# A minibinder on a helical face of arsenate reductase

A glutamate projects from a helix of arsenate reductase from Pseudomonadota, its charged side chain standing among a valine and several small alanines. This surface was the target for an 83-residue helical minibinder. All structures and outcomes described here were predicted by computation, and none was measured in an experiment.

Target sequence: MKPIIYHNPACGTSRNTLAILEASGETPEVIEYLVNPPSRARLVELLAAMQMPPRELLRRKGTPYDDLKLDNPALTDYQLIDAMIDHPILINRPVVITEKGTALCRPSERVFELLENPVAQFTKEDGETVTPASSQEHNPDRSAQ

Starting binder: GSEEILEEILSYFPEEEREFAREMFEENREMLEEMLENPPPPMENEEDYLEMFKNSPELGAHMRLRRIVRRHPELVRRYLEAQ

The two are predicted to dock like this:
């Protein structure tokens, strides 16, 4: 399958992630989710694929998070998903889908785990060089974990 | 017909998830077709995540949908063909 990235071009992490995908030889489908937001069904599927509670996908800085009082622990997952649908800026980025899985690529080097074709290293816009080892705590044997 | 197949599919879901699951199958044909073509990978600790989301039936239903597409793709395909 062709990779998909839910991208914000104003976000350095999102730009670096896209650049890593392109450096790996992929031509991903780029969804600028602030212009073309996911449907509710698609957002719920992304969360399920990442096995991620909605609260972990919320952005705080630069969003209406505080105005909407989203730190209230009594809010349900349904209500938090409602908030992201109503205010797509609340959706953290980038989310990347490949045949290997779906992940929130923050930091951008987490995308190395999703690549079909390895990239030995990548130099970010700020000059930092990252490698696949940078994306992992350690390379656990799948049978040992 | 398709309703009989859907009822068989829904039997895999706990009661609290069934309304969400029904909506997913009835209203998201294109997503289901995509998932059949590119099946969701197996996930480690799947039962632990289903327990984690037991109070989130919308998410729980989606997690079970992914499992059903993986484990019972022919049943899902039969539903889509009958729809």
């Amino acid at each position: 399958m062709k990779p998909i990235i839910y991208h914000n071009p104003a976000c350095g992490t999102s730009r670096n992630t896209l650049a890593i995908l392109e450096a790996s030889g992929e031509t991903p489908e780029v969804i600028e989710y602030l212009v073309n937001p996911p449907s509710r069904a698609r957002l719920v599927e992304l969360l399920a694929a990442m096995q991620m509670p909605p609260r972990e996908l919320l952005r705080r800085k630069g969003t209406p998070y505080d105005d909407l009082k989203l730190d209230n622990p009594a809010l349900t997952d349904y209500q938090l998903i409602d908030a992201m649908i109503d205010h797509p800026i609340l959706i953290n980025r980038p989310v990347v889908i490949t045949e290997k899985g779906t992940a929130l690529c923050r930091p951008s080097e987490r995308v190395f785990e999703l690549l079909e074709n390895p990239v030995a290293q990548f130099t970010k816009e700020d000059g930092e060089t990252v490698t696949p080892a940078s994306s992992q705590e350690h390379n656990p044997d799948r049978s040992a974990q | 017909g398709s309703e009989e197949i859907l009822e068989e599919i829904l039997s895999y879901f706990p009661e609290e998830e069934r309304e969400f699951a029904r909506e997913m199958f009835e209203e998201n044909r294109e997503m289901l077709e995509e998932m059949l073509e590119n099946p969701p990978p197996p996930m480690e600790n799947e039962e632990d995540y289903l327990e984690m989301f037991k109070n989130s039936p919308e998410l729980g239903a989606h997690m079970r949908l992914r499992r059903i597409v993986r484990r019972h793709p022919e049943l899902v395909r039969r539903y889509l063909e009958a729809q």

In the starting complex, that glutamate, target Glu45, met the binder's Met31, His62 and Arg66. The binder's fifth helix lay across target Val44 and Ala48, its third helix faced target Ala41 and Arg42, and its fourth reached the target loop around Gln51. Each variant was built on the best design so far, called the reference, and compared with it.

## Outside the contact surface

P39L/I68L was evaluated for its effect on binding, and the prediction was favorable. Binder position 39 lay in a loop and position 68 in the fifth helix, and neither kept a steady contact with the target before or after editing. Elsewhere, binder Leu59 gained packing against target Ala48. Replacing a proline frees the backbone and might have let the helices settle differently, but the contacts offered no direct explanation. Both edits were carried forward.

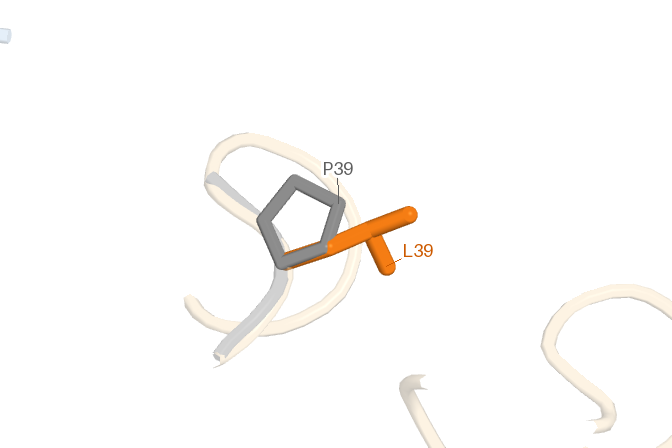
P39L is shown with the old side chain in gray and the new in orange; target residues, blue in the close-ups, are too distant to appear here. Throughout, dashed lines are the polar contacts of just the one model drawn; the text goes by what most predictions agree on, which may be fewer bonds.

## The alanine patch and neighboring loops

With M63Y/R66Y, the binder ended up with far worse predicted binding. In the reference, these fifth-helix positions had covered the target's alanine patch: Met63 lay against target Ala48 and Gln51, while Arg66 ran along target Glu45, Ala48 and Ala49 and formed a salt bridge with the glutamate. The variant could not be placed reliably on the target. Loss of the positive charge and the bulk of the rings were both plausible causes. Neither edit was kept.

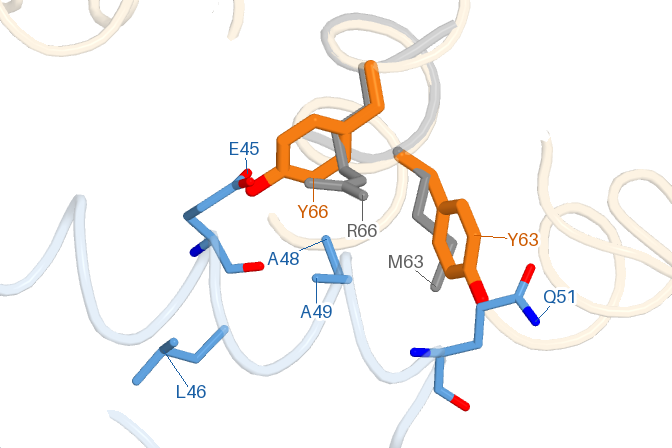
M63Y/R66Y is laid onto the reference pose beside target Glu45, Ala48, Ala49 and Gln51.

Binding after F53R/S56R was, by prediction, greatly reduced. Binder Phe53, in the fourth helix, had rested on target Gln51, Met52 and Pro53, and the binder's loop residue Ser56 had hydrogen-bonded to target Asp77. No dependable arrangement emerged for the variant. Although arginine can pair with aspartate, long charged chains probably made poor substitutes for a flat nonpolar ring and a short hydroxyl group. The reference stood.

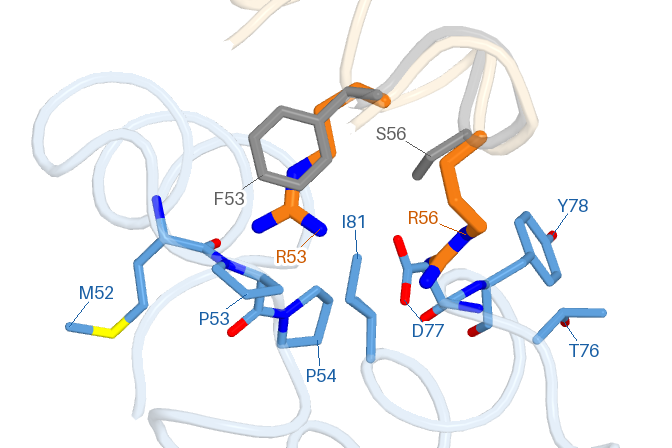
F53R/S56R is superimposed on the reference pose near target Met52, Pro53, Pro54 and Asp77.

## The center of the helical face

The F13Y/L59I/G60R edits enhanced predicted affinity for the target. Only position 59, in the binder's fifth helix, made steady contact. As leucine it had touched target Leu47, Ala48 and Pro54; as isoleucine it exchanged Leu47 for Ile81. Branching closer to the backbone may have suited this nonpolar surface, although Tyr13 in a binder loop or Arg60 in the fifth helix could have contributed indirectly. All three edits entered the reference.

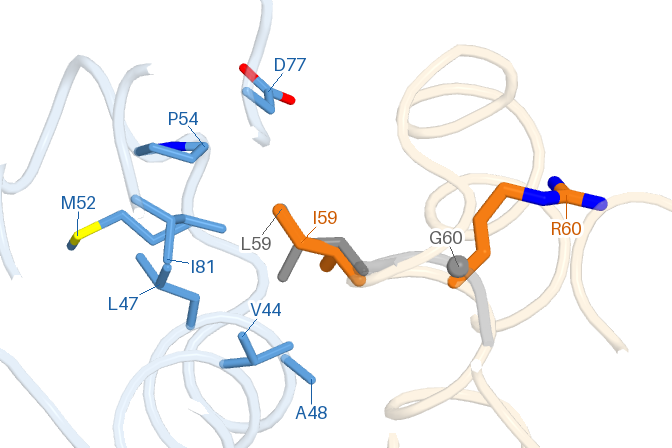
L59I and G60R are shown with target Leu47, Ala48, Pro54 and Ile81.

In the M31I/H62M variant, the modelled interaction was strengthened. Binder His62 had contacted target Ala41, Val44 and Glu45, with a hydrogen bond to the glutamate. Methionine gave up that bond and lay across Val44, Glu45 and Ala48. In the binder's third helix, Ile31 kept target Ala41 and Arg42 but left Glu45, which binder Met35 now touched. Binder Arg66 lost its packing on target Glu45 and Ala48 while retaining the salt bridge. A flexible nonpolar chain may have matched the valine and alanine better than histidine did, though neither edit was tested alone. Both were carried forward.

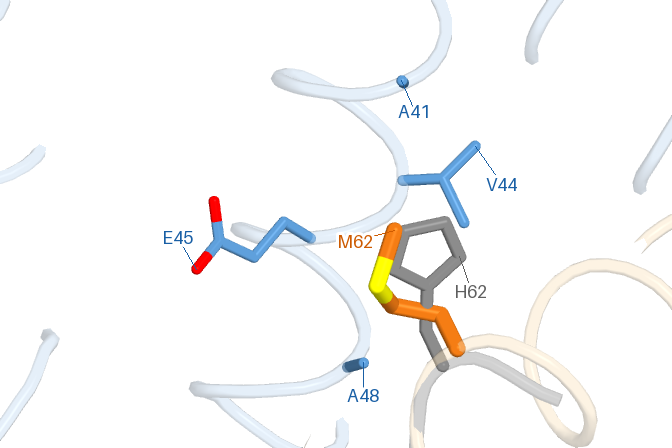
H62M is shown opposite target Ala41, Val44, Glu45 and Ala48.

## The polar rim

For I31F/Y49F/E58D, the computed verdict was strongly destabilizing for binding. Binder Asp58, in the fifth helix, preserved the salt bridge to target Arg40 but lost the glutamate's packing on target Val44 and Tyr78. Binder Phe31 added a contact with target Glu45, and Phe49 in the fourth helix still met target Gln51. Binder Met24 replaced Asn28 against target Ala41, while binder Met35 and Met63 parted from target Glu45 and Gln51, respectively. The shorter acid or the larger residue at 31 may have disturbed the fit. The edits were dropped.

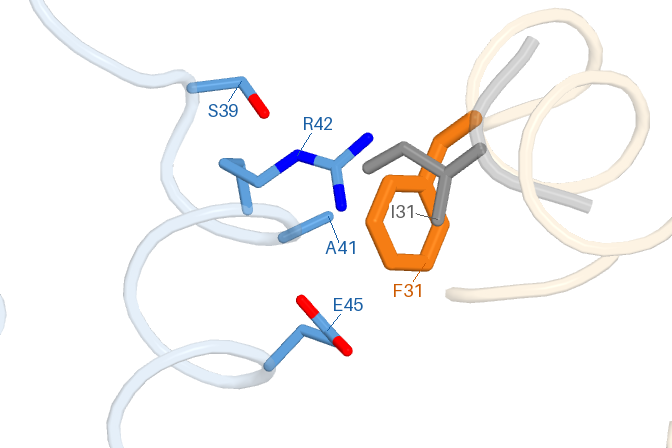
I31F is shown beside target Ser39, Ala41, Arg42 and Glu45.

When N28R/S56E was evaluated, the prediction for binding was strongly unfavorable. Both positions lay in binder loops, where Asn28 had touched target Ala41 and Ser56 had hydrogen-bonded to target Asp77. The variant's placement was too uncertain to assign new contacts. Glutamate next to Asp77 would be expected to be repelled, though the arginine might also have interfered. The reference was retained.

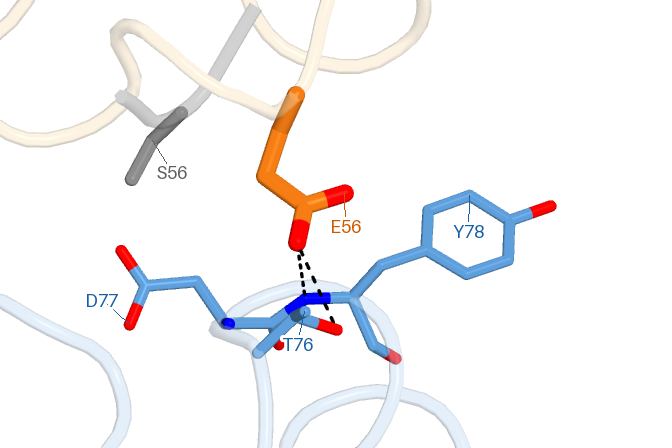
S56E is shown with target Thr76, Asp77 and Tyr78.

As for M35E/M43Y, the binder was predicted to bind far worse. Its loop residue 43, formerly touching only target Gln51, reached Ala48 and Ala49 as well, while binder Met63 lost Gln51. At binder position 35, a methionine resting on target Glu45 became a carboxylate close to it. Repulsion between the acids was a likely cause, and the tyrosine may also have crowded its neighbors. Neither edit was adopted.

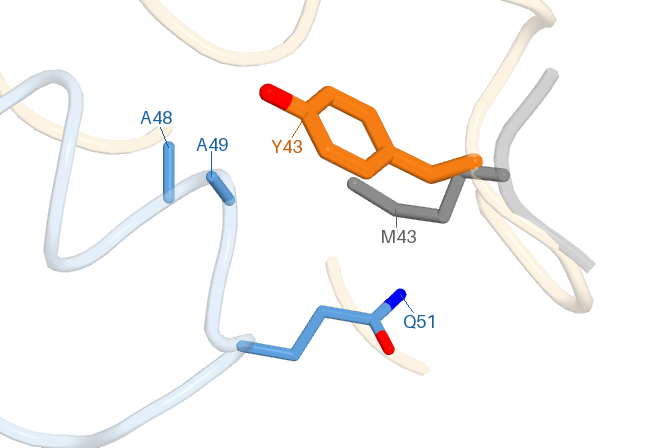
M43Y is shown near target Ala48, Ala49 and Gln51.

Predicted binding after M43L/M63F was essentially unchanged. Binder Leu43 still met target Gln51, and binder Phe63 covered target Ala48 and Gln51 as methionine had. These positions apparently accepted other nonpolar shapes. Binder Ile59 lost its contact with target Ile81 without evident cost, suggesting that this contact was dispensable. The reference kept its methionines.

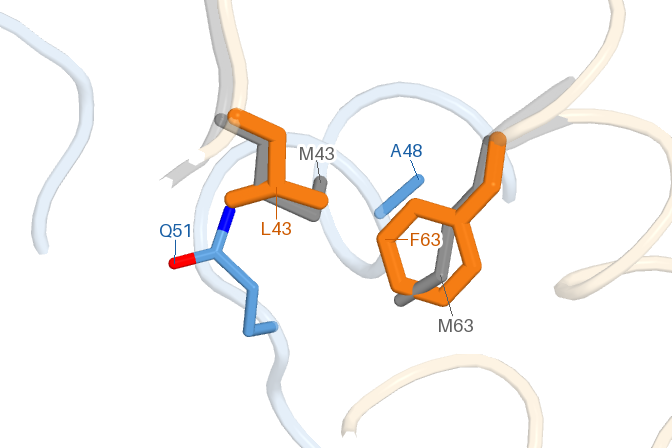
M43L/M63F is shown with target Ala48 and Gln51.

## The salt bridges and the packing between them

The I31M/E34Y/R66Y edits sharply reduced predicted affinity. Binder Glu34, in the third helix, had paired with target Arg42, whereas tyrosine only grazed target Met1 and Ile4. Binder Tyr66 still touched target Ala49, but offered Glu45 a hydrogen bond and packing in place of a salt bridge. Binder Met31 traded target Arg42 for Glu45, and binder Asn28 and Ile59 lost target Ala41 and Ile81, respectively. Removal of the charge pairs was the most plausible cause. The variant was set aside.

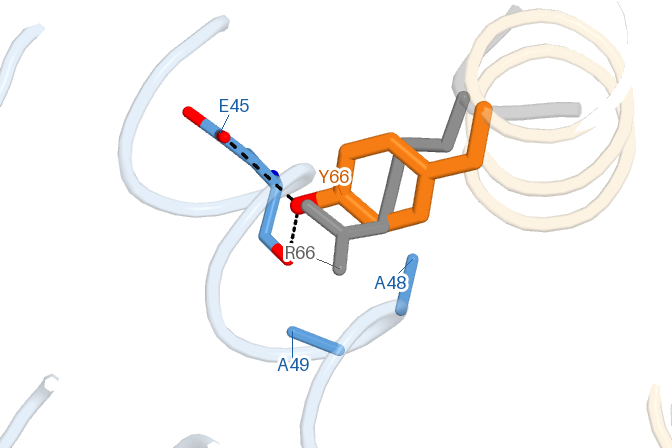
R66Y is shown beside target Glu45, Ala48 and Ala49.

In the M24I/E34D variant, the modelled interaction was preserved at about the same strength. Binder Asp34 maintained the salt bridge to target Arg42 despite its shorter reach. Met24, in the binder's second helix, had only brushed target Val44, and isoleucine made no lasting contact. Charge seemed to matter more than length at position 34. The reference did not change.

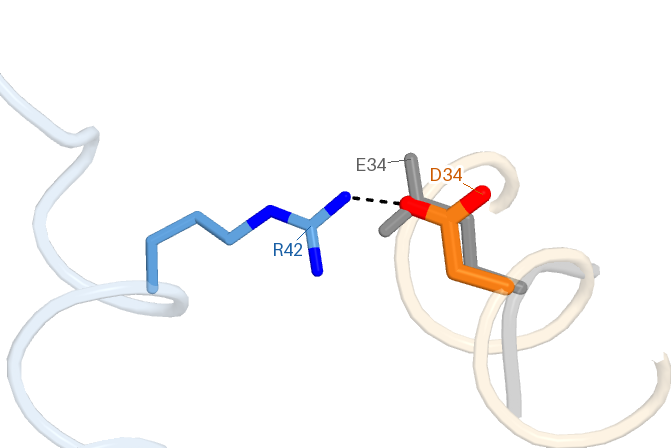
E34D is shown with target Arg42.

F20Y/N28L/M62I was computed to be strongly destabilizing for binding. Binder Phe20, in the second helix, had leaned on target Tyr78, and tyrosine did not hold that contact. Binder Leu28 still touched target Ala41, and binder Ile62 still met target Val44, Glu45 and Ala48. Nearby, however, binder Ile59 lost target Ile81 and binder Met63 lost target Gln51. The added hydroxyl at 20 or the stiffer branched chain at 62 could have shifted the helices, but the contacts did not single out a cause. None of the edits was kept.

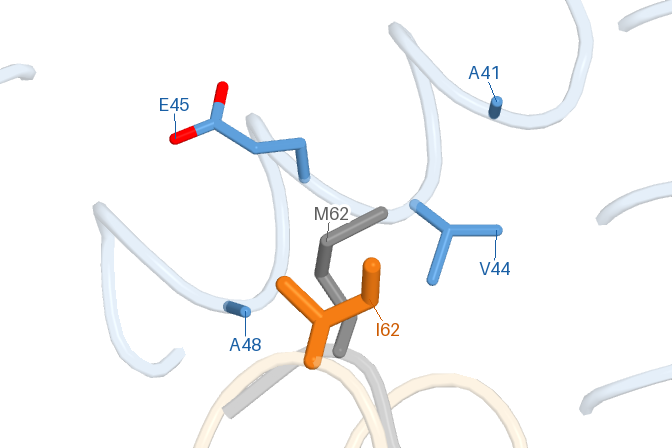
M62I is shown facing target Ala41, Val44, Glu45 and Ala48.

M24Y/R66K was assessed for its effect on binding, and the prediction was neutral. Binder Lys66 reproduced arginine's salt bridge to target Glu45 and its packing on Ala49, suggesting that either long cation could serve. Binder Tyr24 reached target Ala41, where methionine had merely skimmed Val44, while binder Met35 and Ile59 lost target Glu45 and Ala48, respectively. The reference remained in place.

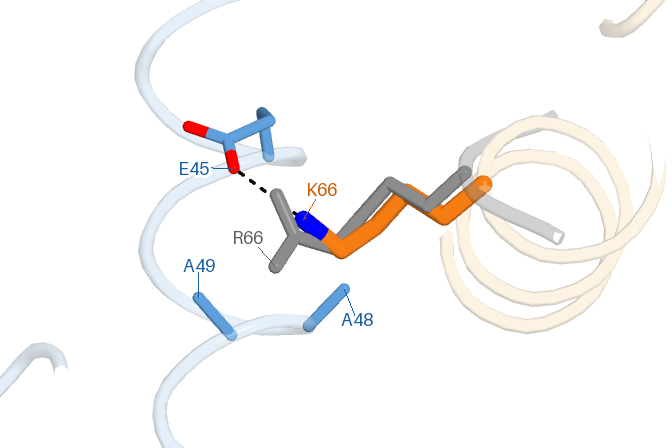
R66K is shown alongside target Glu45, Ala48 and Ala49.

## The proline loop and the adjoining nonpolar surface

With M35D/M43I/F53Q, the binder ended up far weaker in predicted binding. Its Gln53 made only glancing contact with target Gln51, Met52, Pro53 and Asp77, where phenylalanine had packed against the loop. Binder Asp35 brought a negative charge close to target Glu45, as glutamate had earlier. Binder Ile43 retained target Gln51, but binder Met63 lost it. Repulsion and the missing ring may both have contributed, and the edits were discarded.

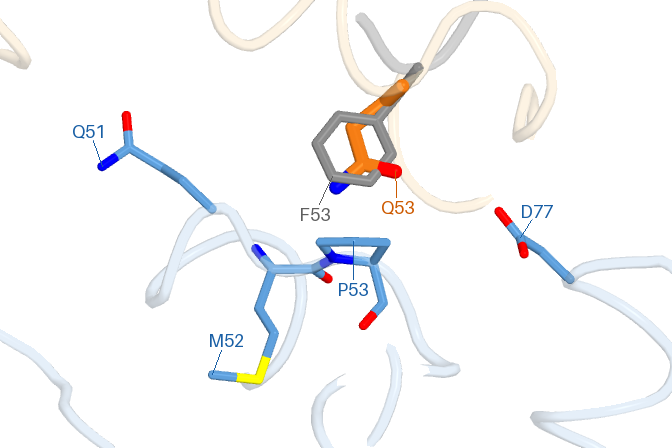
F53Q is shown with target Gln51, Met52, Pro53 and Asp77.

Binding after E58D/I59K was predicted to fall steeply. In the reference, binder Glu58 had paired with target Arg40 while lying on Val44 and Tyr78, and binder Ile59 had sat among target Ala48, Pro54 and Ile81. The variant yielded no trustworthy complex. Burying a lysine among nonpolar groups is usually costly, and shortening the acid may have compounded the problem. The reference stood.

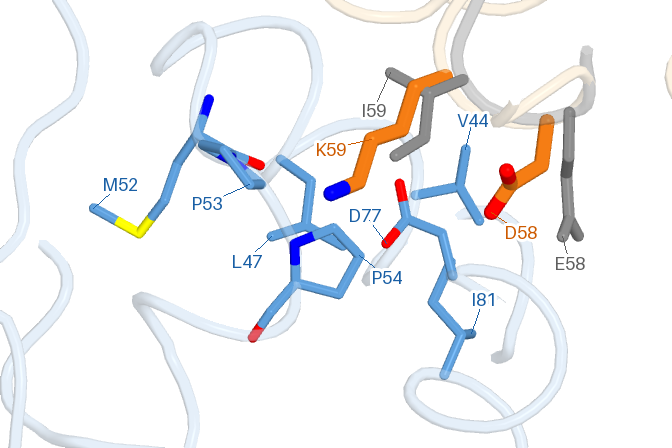
E58D/I59K is laid onto the reference pose near target Val44, Leu47, Pro54, Asp77 and Ile81.

The I31L/I59A edits greatly reduced computed affinity. Binder Ala59 lost the isoleucine's packing and only grazed target Val44, while binder Leu31 kept target Ala41 and exchanged Arg42 for Glu45. Binder Tyr49 gained target Ala48, but binder Met35 left target Glu45, binder Phe53 left target Gln51, and the hydrogen bond from binder Ser56 to target Asp77 disappeared. An underfilled space at 59 plausibly unsettled the surrounding interface, although the leucine could have shared the blame. Neither edit was retained.

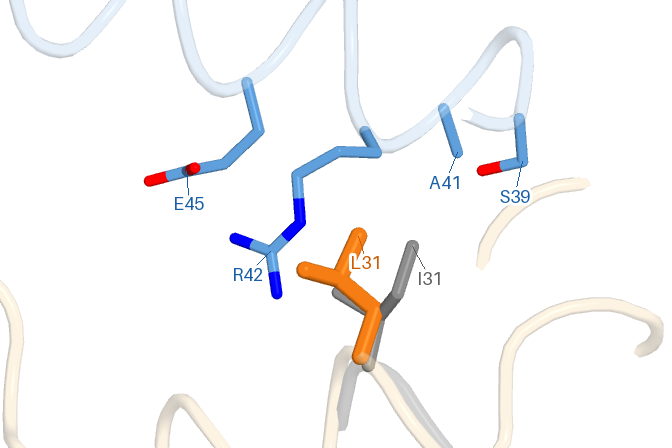
I31L is shown near target Ser39, Ala41, Arg42 and Glu45.

In the Y49H/E58V variant, the predicted interaction was weakened. Binder His49 kept its packing on target Gln51 and added a hydrogen bond to it. Binder Val58 still touched target Tyr78 but lost Val44 and the salt bridge to Arg40. Binder Phe20 moved from target Tyr78 to Val44, and binder Asn28 and Ile59 lost target Ala41 and Ile81, respectively. The new hydrogen bond apparently did not offset these losses, and the edits were not carried forward.

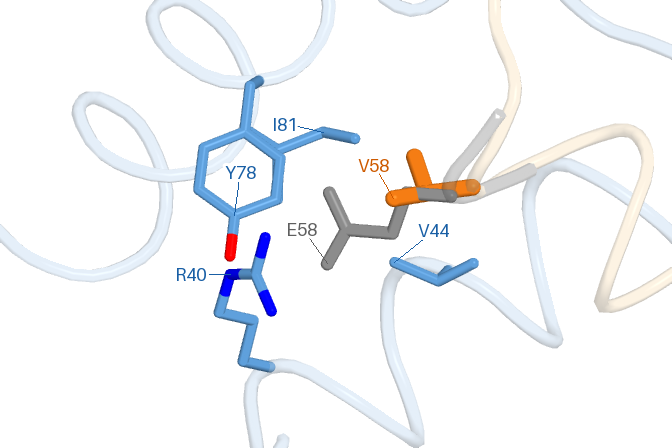
E58V is shown with target Arg40, Val44, Tyr78 and Ile81.

## The interface as a whole

The best design carried F13Y/M31I/P39L/L59I/G60R/H62M/I68L. It was predicted to bind far better than the starting binder, and its interface was modelled with confidence.

Final binder: GSEEILEEILSYYPEEEREFAREMFEENREILEEMLENLPPPMENEEDYLEMFKNSPEIRAMMRLRRLVRRHPELVRRYLEAQ

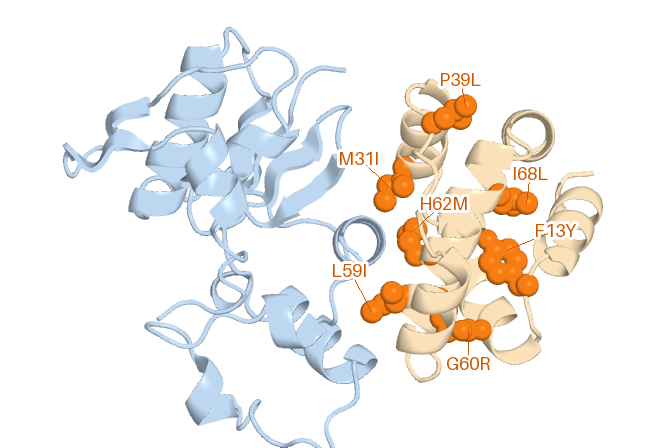
The final complex is shown with the target in pale blue, the binder in pale orange and the side chains that differ from the start as orange spheres.

The predictions favored a nonpolar center, with binder Ile59 against target Ala48, Pro54 and Ile81, binder Met62 across target Val44, Glu45 and Ala48, and binder Ile31 beside target Ala41 and Arg42. Phenylalanines at binder positions 53 and 20 covered the target's proline loop and Tyr78, respectively. Binder positions 43 and 63 appeared more permissive, accepting leucine and phenylalanine together.

Around that center, the predictions favored complementary polar groups on the binder: glutamate at 58 for target Arg40, either acid at 34 for target Arg42, arginine or lysine at 66 for target Glu45, and a small serine at 56 for target Asp77. They disfavored variants with an acid at binder position 35, a long charged chain at 56, a polar replacement at 53, alanine or lysine at 59, a shorter side chain at 58, or tyrosine in place of a salt-bridging residue. Because the edits always came in groups, each preference remained an inference, but together they pointed to well-fitted nonpolar packing bordered by matched charges.